# A Nanobody on Gluconokinase, Residue by Residue

## How the starting design sits

The target is a bacterial gluconokinase, an enzyme that phosphorylates gluconate. The binder is a nanobody, which meets its target through three loops, CDR1 to CDR3. Residues of both chains are numbered sequentially along the sequences shown.

Target sequence: MGVCGSGKTTIGRLLAKRLEWAFLEADTFHLSEARRRMAQGKPLDEADRGPWIGRIAEALAAQVARREDTVLACSALRAIHRDRLARVAGGGWHVVHLSGAPELIAERLRERRDHYAGPELLESQLATLESPKDAQNLSIDQSPEALVESIASWLDEESSPT

Starting design: QVQLQESGGGLVQAGGSLRLSCAASGGDVILGLMGWFRQAPGKEREFVAASDYFDGDTYYADSVRGRFTISRDNAKNTVYLEMNSLKPEDTAVYYCAASWAFTLRYARRGIYDFWGQGTQVTVSS

In silico complex, binder last:
């Protein structure tokens, strides 16, 4: 998880490839109208957020029913939304929080031309963010490769005990 | 509910060409993976081709590489399979498949969220 520009999609795809796990992108579950509004710098409407999480939860439930290990790239800024997804996932739910200085994230967003999230959306997401309690917290100052290896090592440790 | 509808199947002579289409309906969301499988009578369903939404990467079974081309029209939520240099061995029911999630390992194994009804392709000698 993380705010827009934190690299959650990039790291999530690399991690899924590294682990040979399925990859699920939460942003594909936005309706086209919501995607258009966010490309204009407008935050996601709170009335749209619940149904959006619901669609993600349905896709995640399908992965659980198949017993398919999955990387989910999702902002999931509110604890209630993370809790909803965690209930669907059951045991084996792990959260990685990608974070960094707001200035670094804003710089990365300004360099991206094909993403709908801009600096205006970043401010809204930072204000919404409810930091997770039981997560691996990682600074985005590291290389993508270093972040992926840190996550992979952490997941191996979590699966080793009991 | 996402529903997949294939079209474009039929009878063709060996060496000929066909284009299959698969339209996804019942949602305004983006499918992470779309692909094609086929099943000949008395045989197991086998992977043909898949296309990844994110990178536009394409994947092919060895038996069709260089002859078949998969493409996507993301605006229409439609995937195409252009089949050239068809052989009698290509005779099968062709199924469209789609998934929310992507993994190369499962794309080839037929682990998908949605399946079409299938369209018959018959290649005469």
């Amino acid at each position: 998880m993380g705010v827009c520009g934190s690299g959650k999609t990039t790291i999530g795809r690399l991690l899924a490839k590294r682990l040979e796990w399925a990859f699920l992108e939460a942003d594909t579950f936005h309706l086209s109208e919501a995607r258009r509004r966010m490309a204009q710098g407008k935050p996601l409407d709170e009335a749209d957020r619940g149904p959006w999480i619901g669609r993600i939860a349905e896709a995640l439930a399908a992965q659980v029913a198949r017993r398919e290990d999955t990387v989910l790239a999702c902002s999931a800024l509110r604890a209630i939304h993370r809790d909803r997804l965690a209930r669907v996932a059951g045991g084996g739910w792990h959260v990685v929080h990608l974070s960094g200085a707001p200035e670094l994230i804003a710089e990365r967003l300004r360099e991206r031309r094909d993403h709908y999230a801009g600096p205006e959306l970043l401010e809204s997401q930072l204000a919404t963010l409810e930091s997770p309690k039981d997560a691996q917290n990682l600074s985005i100052d590291q290389s993508p490769e270093a972040l992926v290896e840190s996550i992979a090592s952490w997941l191996d440790e979590e699966s080793s005990p009991t | 509910q996402v529903q997949l509808q294939e079209s474009g199947g039929g009878l063709v002579q060996a060496g000929g060409s066909l284009r299959l289409s698969c339209a996804a309906s019942g949602g305004d969301v983006i499918l992470g993976l779309m692909g094609w499988f086929r099943q000949a009578p008395g045989k197991e369903r086998e992977f043909v081709a898949a296309s990844d939404y994110f990178d536009g990467d394409t994947y092919y079974a060895d038996s069709v590489r260089g002859r078949f081309t998969i493409s996507r029209d993301n605006a229409k939520n439609t995937v195409y399979l252009e089949m050239n240099s068809l052989k009698p061995e290509d005779t099968a029911v062709y199924y469209c498949a789609a998934s929310w999630a992507f993994t190369l390992r499962y794309a080839r194994r037929g682990i998908y969220d949605f399946w079409g009804q299938g369209t018959q392709v018959t290649v005469s000698s």

In the starting model, CDR1 lay along target residues T28 to R35: D28 hydrogen-bonded to S32, V29 packed on F29, and I30 paired backbone to backbone with T28. In CDR2, D52 and D55 formed salt bridges with the target's R13, D55 also reached K17, and F54 packed among R13, F23, E25 and T28. CDR3 ran beside the target strand A22 to E25, where F102 paired with F23 through the backbone. W100 covered F29 and A59, Y106 met E68, and D113 formed a salt bridge with R66.

All structures and binding effects described here were computed, not measured, and however plausible they seem, they remain predictions. Each trial was compared with the baseline, the best design up to that point.

## Across the three loops, from S32 to R66

The first trial combined D28->P, Y53->I, D55->E and F102->K. In simulations of the complex, this variant was predicted to bind less favorably than the baseline, which was kept. D28 had hydrogen-bonded to S32, Y53 had packed on T28, D55 had bridged R13 and K17, and F102 had paired with F23 through its backbone. None of the four new residues could be placed reliably, so their contacts are unknown. Proline's lack of a polar side chain at 28 may have contributed, but the replacements were not separated.

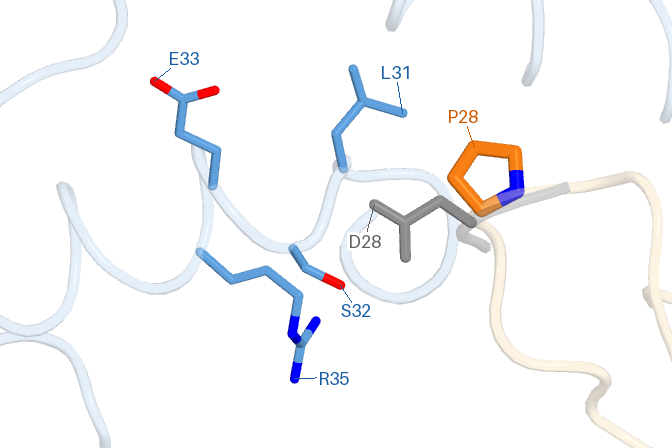
D28->P near target residues L31, S32, E33 and R35, with the old side chain gray, the new one orange and the target blue. The close-ups each come from a single predicted structure, whose polar contacts are dashed; some don't hold up in repeat predictions, and the text doesn't count them.

The next trial paired Y53->F with Y112->R. Relative to the baseline, the predicted affinity was neither raised nor lowered, and the baseline stayed. F53 still packed on the target's T28, as Y53 had. Y112 had made a backbone hydrogen bond to R66, whereas R112 had only marginal contact there. Elsewhere, D28 gained a backbone hydrogen bond to R35, and Y106 gained packing and a hydrogen bond at R66. These gains may have offset the loss.

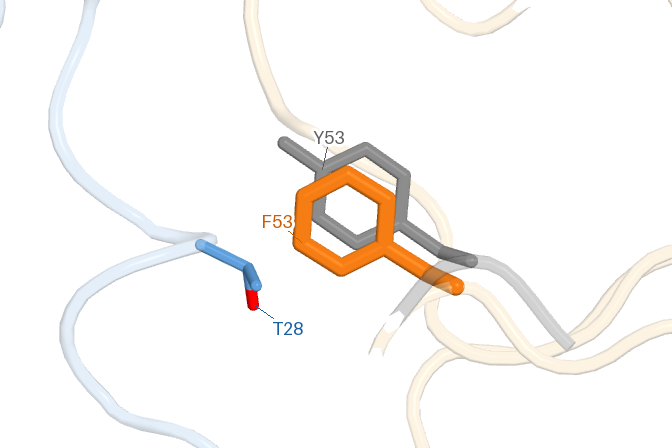
Y53->F beside target residue T28.

The trial after that joined F54->L and A101->P. The modelled interface was plausibly less stable, and the baseline was unchanged. F54 had packed on the target's R13, F23, E25 and T28, and A101 on L24. Neither new side chain had a dependable position. Leucine is smaller than phenylalanine and not aromatic, so it may have filled the space among those four residues less well, but the share due to A101->P is unknown.

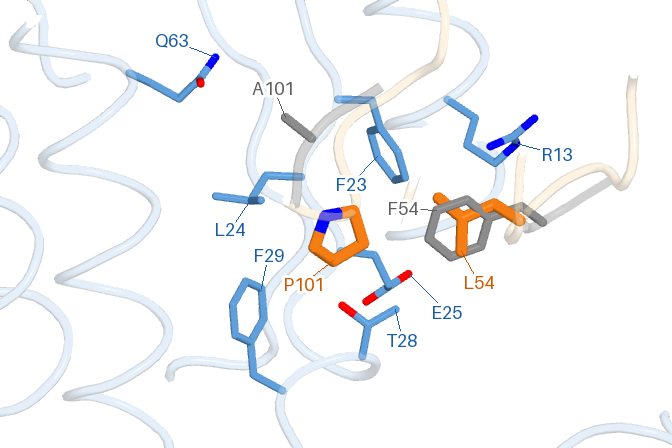
A101->P and F54->L laid onto the earlier design's pose, near R13, F23, L24, T28 and F29 of the target.

## The first loop on F29, and its surroundings

Trial four brought together V29->I and G32->P, both in CDR1. In simulations, this variant was predicted to bind more favorably than the baseline and replaced it. V29 had packed on the target's F29, and I29 did the same. G32 had made no steady contact, while P32 packed on T28. D28 also gained a backbone hydrogen bond to R35. The added nonpolar surface at both positions is a reasonable explanation, though the pair was never split.

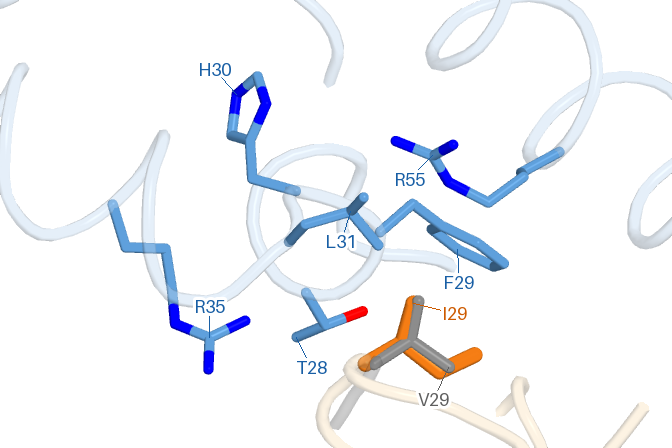
V29->I near target residues T28, F29, H30 and L31.

Trial five made a single replacement in CDR3, L104->P. The predicted affinity was neither raised nor lowered, so I29 and P32 were kept and L104 stayed. Neither leucine nor proline made a steady contact with the target, which fits the flat result.

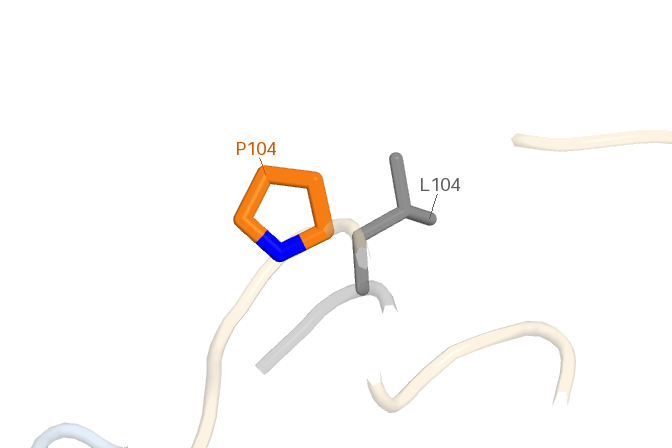
L104->P, with no target residue close enough to be drawn.

Trial six combined D28->Q with F102->R. The modelled interface was plausibly as stable as before, and the baseline was retained. D28 had used its side chain to hydrogen-bond to S32 and its backbone to reach R35. Q28 packed on S32 and made backbone hydrogen bonds to both residues. R102 preserved the backbone pairing of F102 with F23. Since backbone bonds do not depend directly on the side chain, their persistence may explain the tolerance.

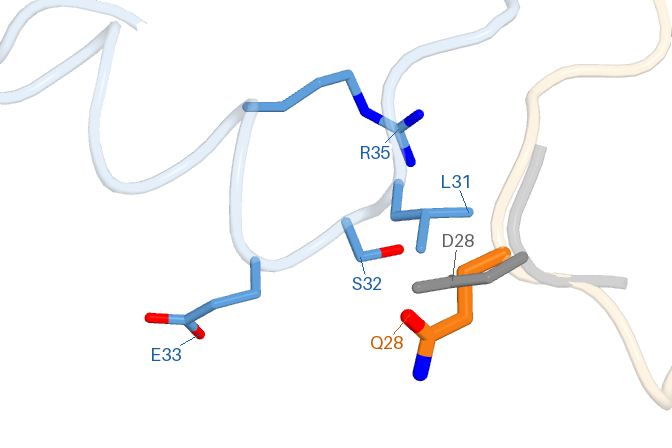
D28->Q near target residues L31, S32, E33 and R35.

## R13, L24 and the ends of the third loop

Trial seven joined D55->Q and A101->I. In simulations, the variant was predicted to bind less favorably than the baseline, which remained in place. D55 had formed salt bridges with the target's R13 and K17, and the small A101 had packed on L24. The model gave no trustworthy placement for either new residue. Glutamine is uncharged and cannot form a salt bridge with R13 or K17, a likely handicap, but the bulkier I101 may also have played a part.

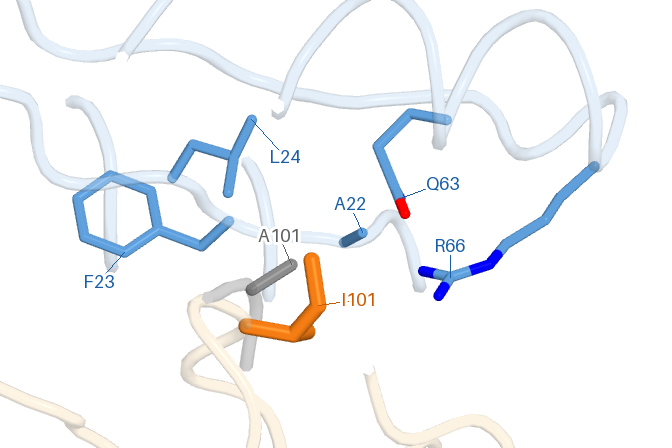
A101->I near target residues A22, F23, L24, Q63 and R66.

Trial eight changed four positions: I29->V, F54->R, Y106->R and D113->P. Predicted affinity was lowered, and the baseline did not change. V29 still packed on F29, and R106 formed a salt bridge with the target's E68 and hydrogen-bonded to the backbone of E20. In contrast, R54 lost the packing of F54 on R13, F23, E25 and T28, and P113 lost the salt bridge of D113 with R66. T103 also lost its packing on A22, while F102 and L104 gained some. The lost contacts at 54 and 113 probably outweighed the new ones, though their shares are unknown.

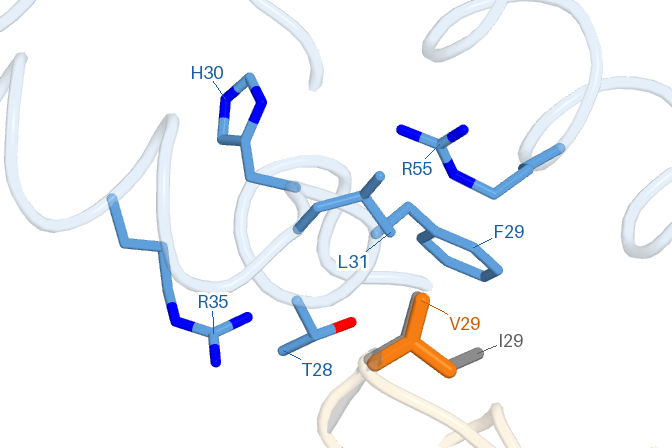
I29->V near target residues T28, F29, H30 and L31.

## The surface of F29 and A59

Trial nine replaced one CDR3 residue, W100->R. The modelled interface was plausibly more stable, and R100 joined the baseline. W100 had packed on the target's F29, E58 and A59. R100 kept F29 and A59 but was not seen to contact E58. The contacts alone therefore do not explain the gain. A positive charge in the neighborhood of the acidic E58 may have been favorable.

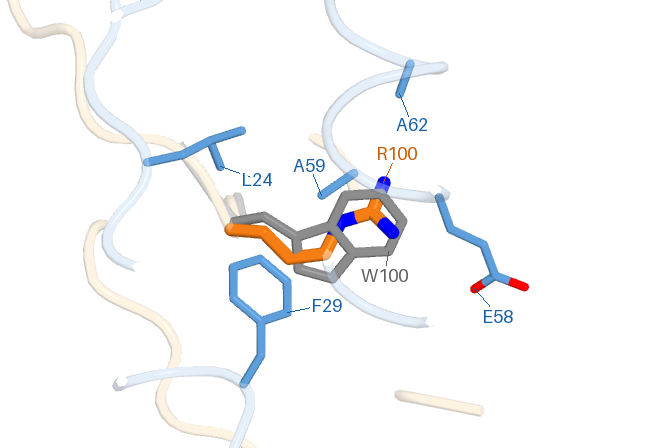
W100->R near target residues L24, F29, E58, A59 and A62.

Trial ten tested D55->E alone. In simulations, the variant was predicted to bind as favorably as the baseline, and D55 was retained. By this stage D55 formed a salt bridge with R13 only. E55 kept that bridge and also packed on R13. The two side chains carry the same negative charge, which probably accounts for the match.

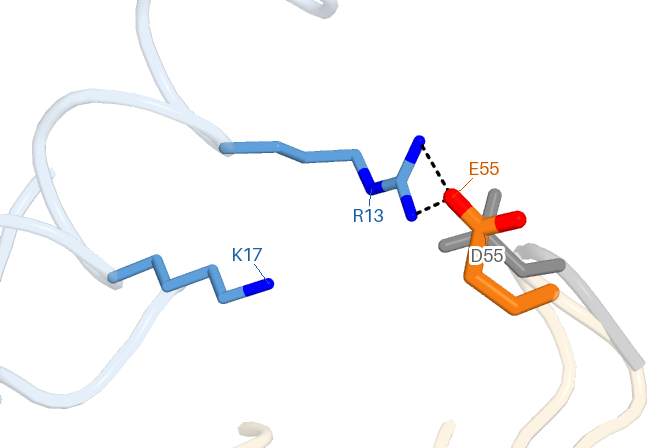
D55->E near target residues R13 and K17.

Trial eleven combined I30->F in CDR1 with F102->Y in CDR3. Predicted affinity was lowered by a large margin, and the baseline was kept. I30 had paired with T28 through the backbone and packed on T28 and R35, while F102 had paired with F23. Neither replacement settled into a credible position. The bulk of phenylalanine at 30 may have been hard to accommodate, but the contacts do not settle the matter.

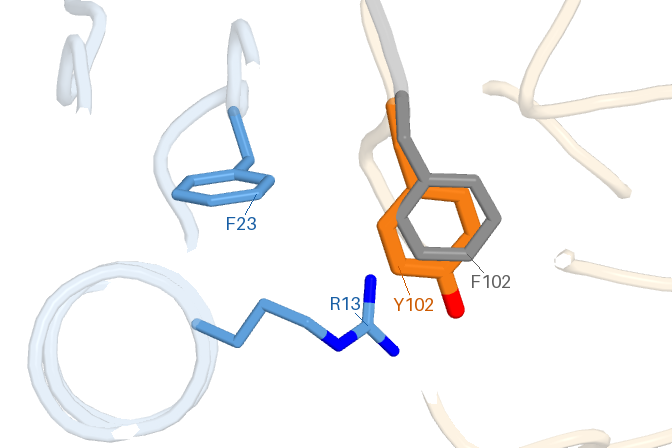
F102->Y near target residues R13 and F23.

Trial twelve paired I29->R with R100->S. The modelled interface was plausibly less stable, and the baseline stood. R29 still packed on F29, as I29 had. S100 also touched F29 but lost the contact of R100 with A59. Serine is short and uncharged, which may have weakened this patch, though the charged R29 could also have contributed.

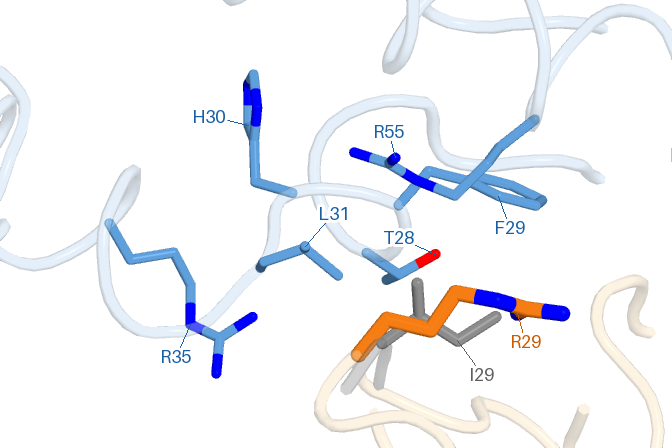
I29->R near target residues T28, F29, H30 and L31.

## Charges and packing, from R13 to E68

Trial thirteen joined D52->E and D113->Q. In simulations, the variant was predicted to bind far less favorably than the baseline, which was unchanged. D52 had formed a salt bridge with the target's R13, and D113 with R66. The positions of both new residues were uncertain. Q113 lacks the negative charge needed to pair with R66, a plausible part of the cost, but the effect of E52 was not isolated.

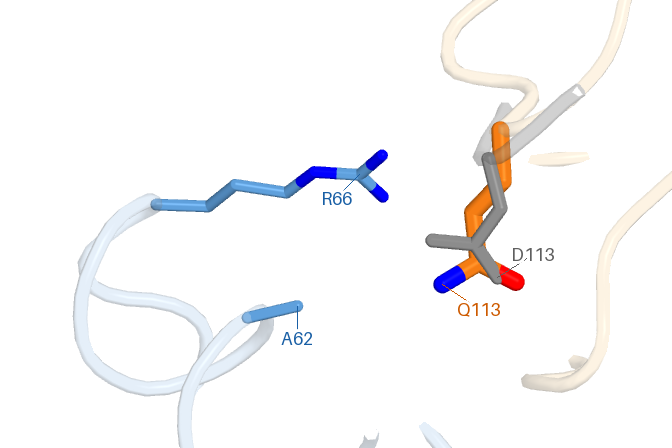
D113->Q near target residues A62 and R66.

Trial fourteen made the single replacement R100->M. Predicted affinity was lowered, and R100 stayed. Both residues packed on the target's F29 and A59, so the listed contacts do not distinguish them. Methionine is uncharged, and the loss of arginine's positive charge is the likeliest reason.

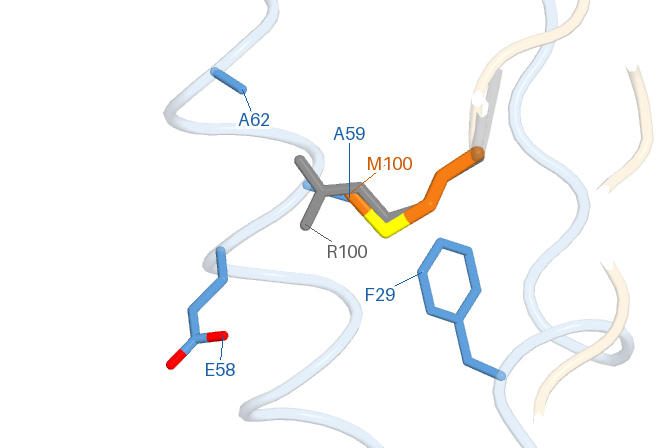
R100->M near target residues F29, E58, A59 and A62.

Trial fifteen combined I30->Q with R100->F. The modelled interface was plausibly far less stable, and the baseline remained. Q30 kept the backbone pairing with T28 and the packing on T28 and R35, and F100 kept F29 and A59. The contacts therefore leave the large loss unexplained. Polar glutamine in place of nonpolar isoleucine and the missing charge at 100 are both possible causes.

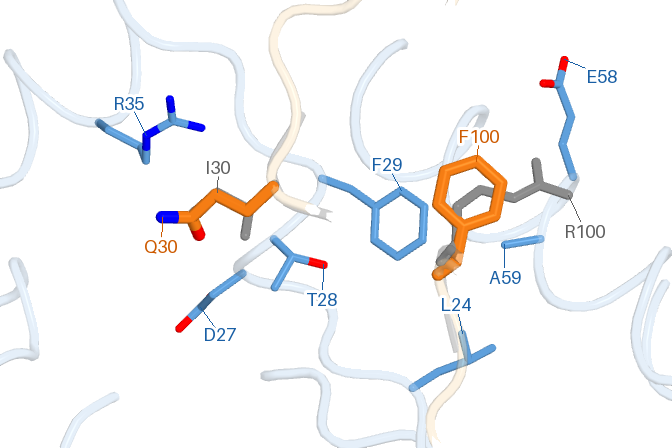
R100->F and I30->Q near target residues T28, F29, R35, E58 and A59.

Trial sixteen tested D55->F alone. In simulations, the variant was predicted to bind less favorably than the baseline, and D55 was kept. F55 packed on R13 but could not replace the salt bridge made by D55. Beside this positively charged residue, the loss of a negative charge probably mattered more than the retained packing.

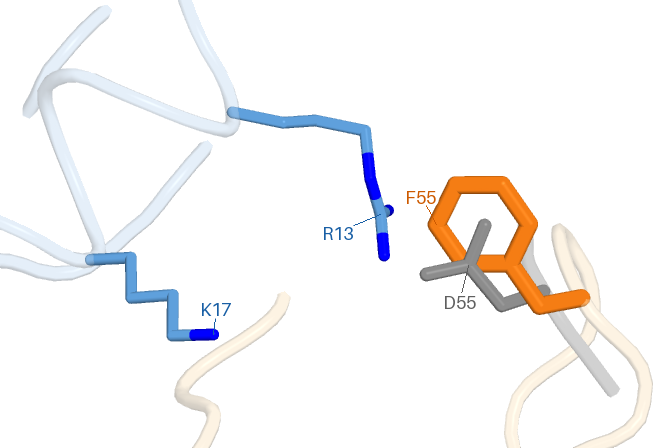
D55->F near target residues R13 and K17.

Trial seventeen brought together D55->E, L104->P, R105->K and A107->P. Predicted affinity was raised, and all four replacements entered the baseline. E55 kept the salt bridge with R13 and packed on it. P104 packed on the target's E20, where L104 had made no steady contact. R105 had bridged E20, whereas K105 bridged and packed on E68. Position 107 made no steady contact before or after. G110 and Y112 gained backbone hydrogen bonds to R66, while Y106 lost its packing on E68. The added contacts along CDR3 may explain the gain, but no single replacement can be credited. D55->E and L104->P had each been neutral alone, the latter on an earlier baseline.

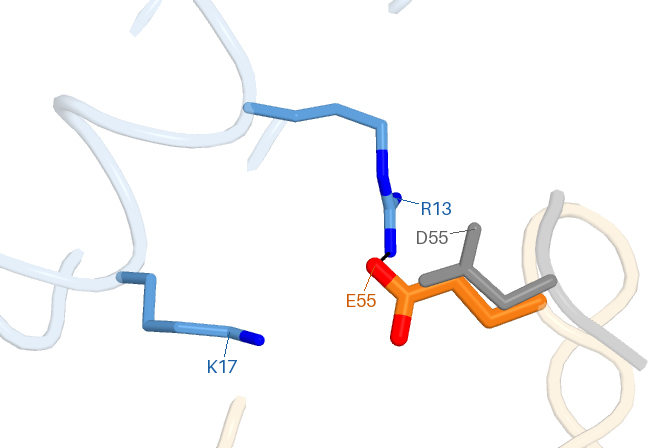
D55->E near target residues R13 and K17.

## The complete complex

The variant from trial seventeen was the best overall, and its predicted binding was far better than that of the starting design. It carried V29->I, G32->P, W100->R, D55->E, L104->P, R105->K and A107->P.

Final design: QVQLQESGGGLVQAGGSLRLSCAASGGDIILPLMGWFRQAPGKEREFVAASDYFEGDTYYADSVRGRFTISRDNAKNTVYLEMNSLKPEDTAVYYCAASRAFTPKYPRRGIYDFWGQGTQVTVSS

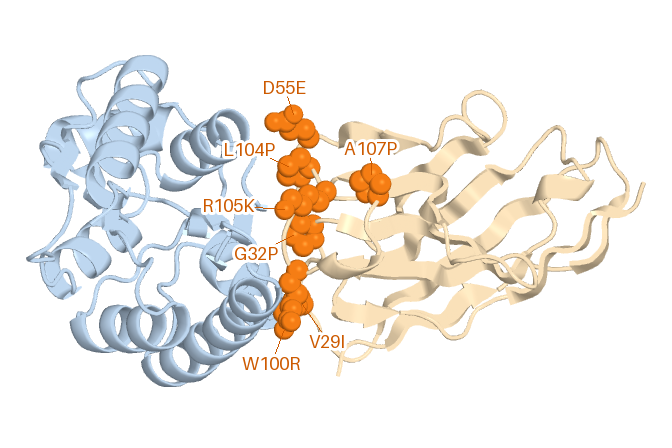
The whole final complex, with the target pale blue, the binder pale orange and the side chains that differ from the start shown as orange spheres.

## What this target wants from a binder

The predictions favor a negative charge at binder position 55, facing the target's R13. Aspartate and glutamate performed alike there, while phenylalanine alone was worse. Glutamine also lost, though alongside another change. An acid at 113 to meet R66 is a sensible choice, since both uncharged replacements belonged to losing combinations. D52 is best left alone, with less certainty: it changed only in combination, and its bridge to R13 is absent from the final model.

At position 100, the predictions favor arginine over tryptophan and methionine, each compared directly. Serine and phenylalanine lost in combinations. Contact with F29 and A59 is thus not enough, and a positive charge seems to help.

Nonpolar side chains such as isoleucine suit positions 29 and 30, beside F29 and T28, and a large aromatic one suits 54, though none of these was tested alone. Small A101 is also the cautious choice against L24. At 102, the backbone pairing with F23 seems to matter more than the side chain, since arginine kept it without a predicted loss, at least alongside D28->Q. Near E68, a lysine at 105 belonged to the best combination.

The changes to avoid are those that remove negative charge facing R13 or R66, strip the positive charge from position 100, or replace the aromatic packing of F54. Preserved contacts are no guarantee either: some variants kept every listed contact at the changed positions and were still predicted to bind worse.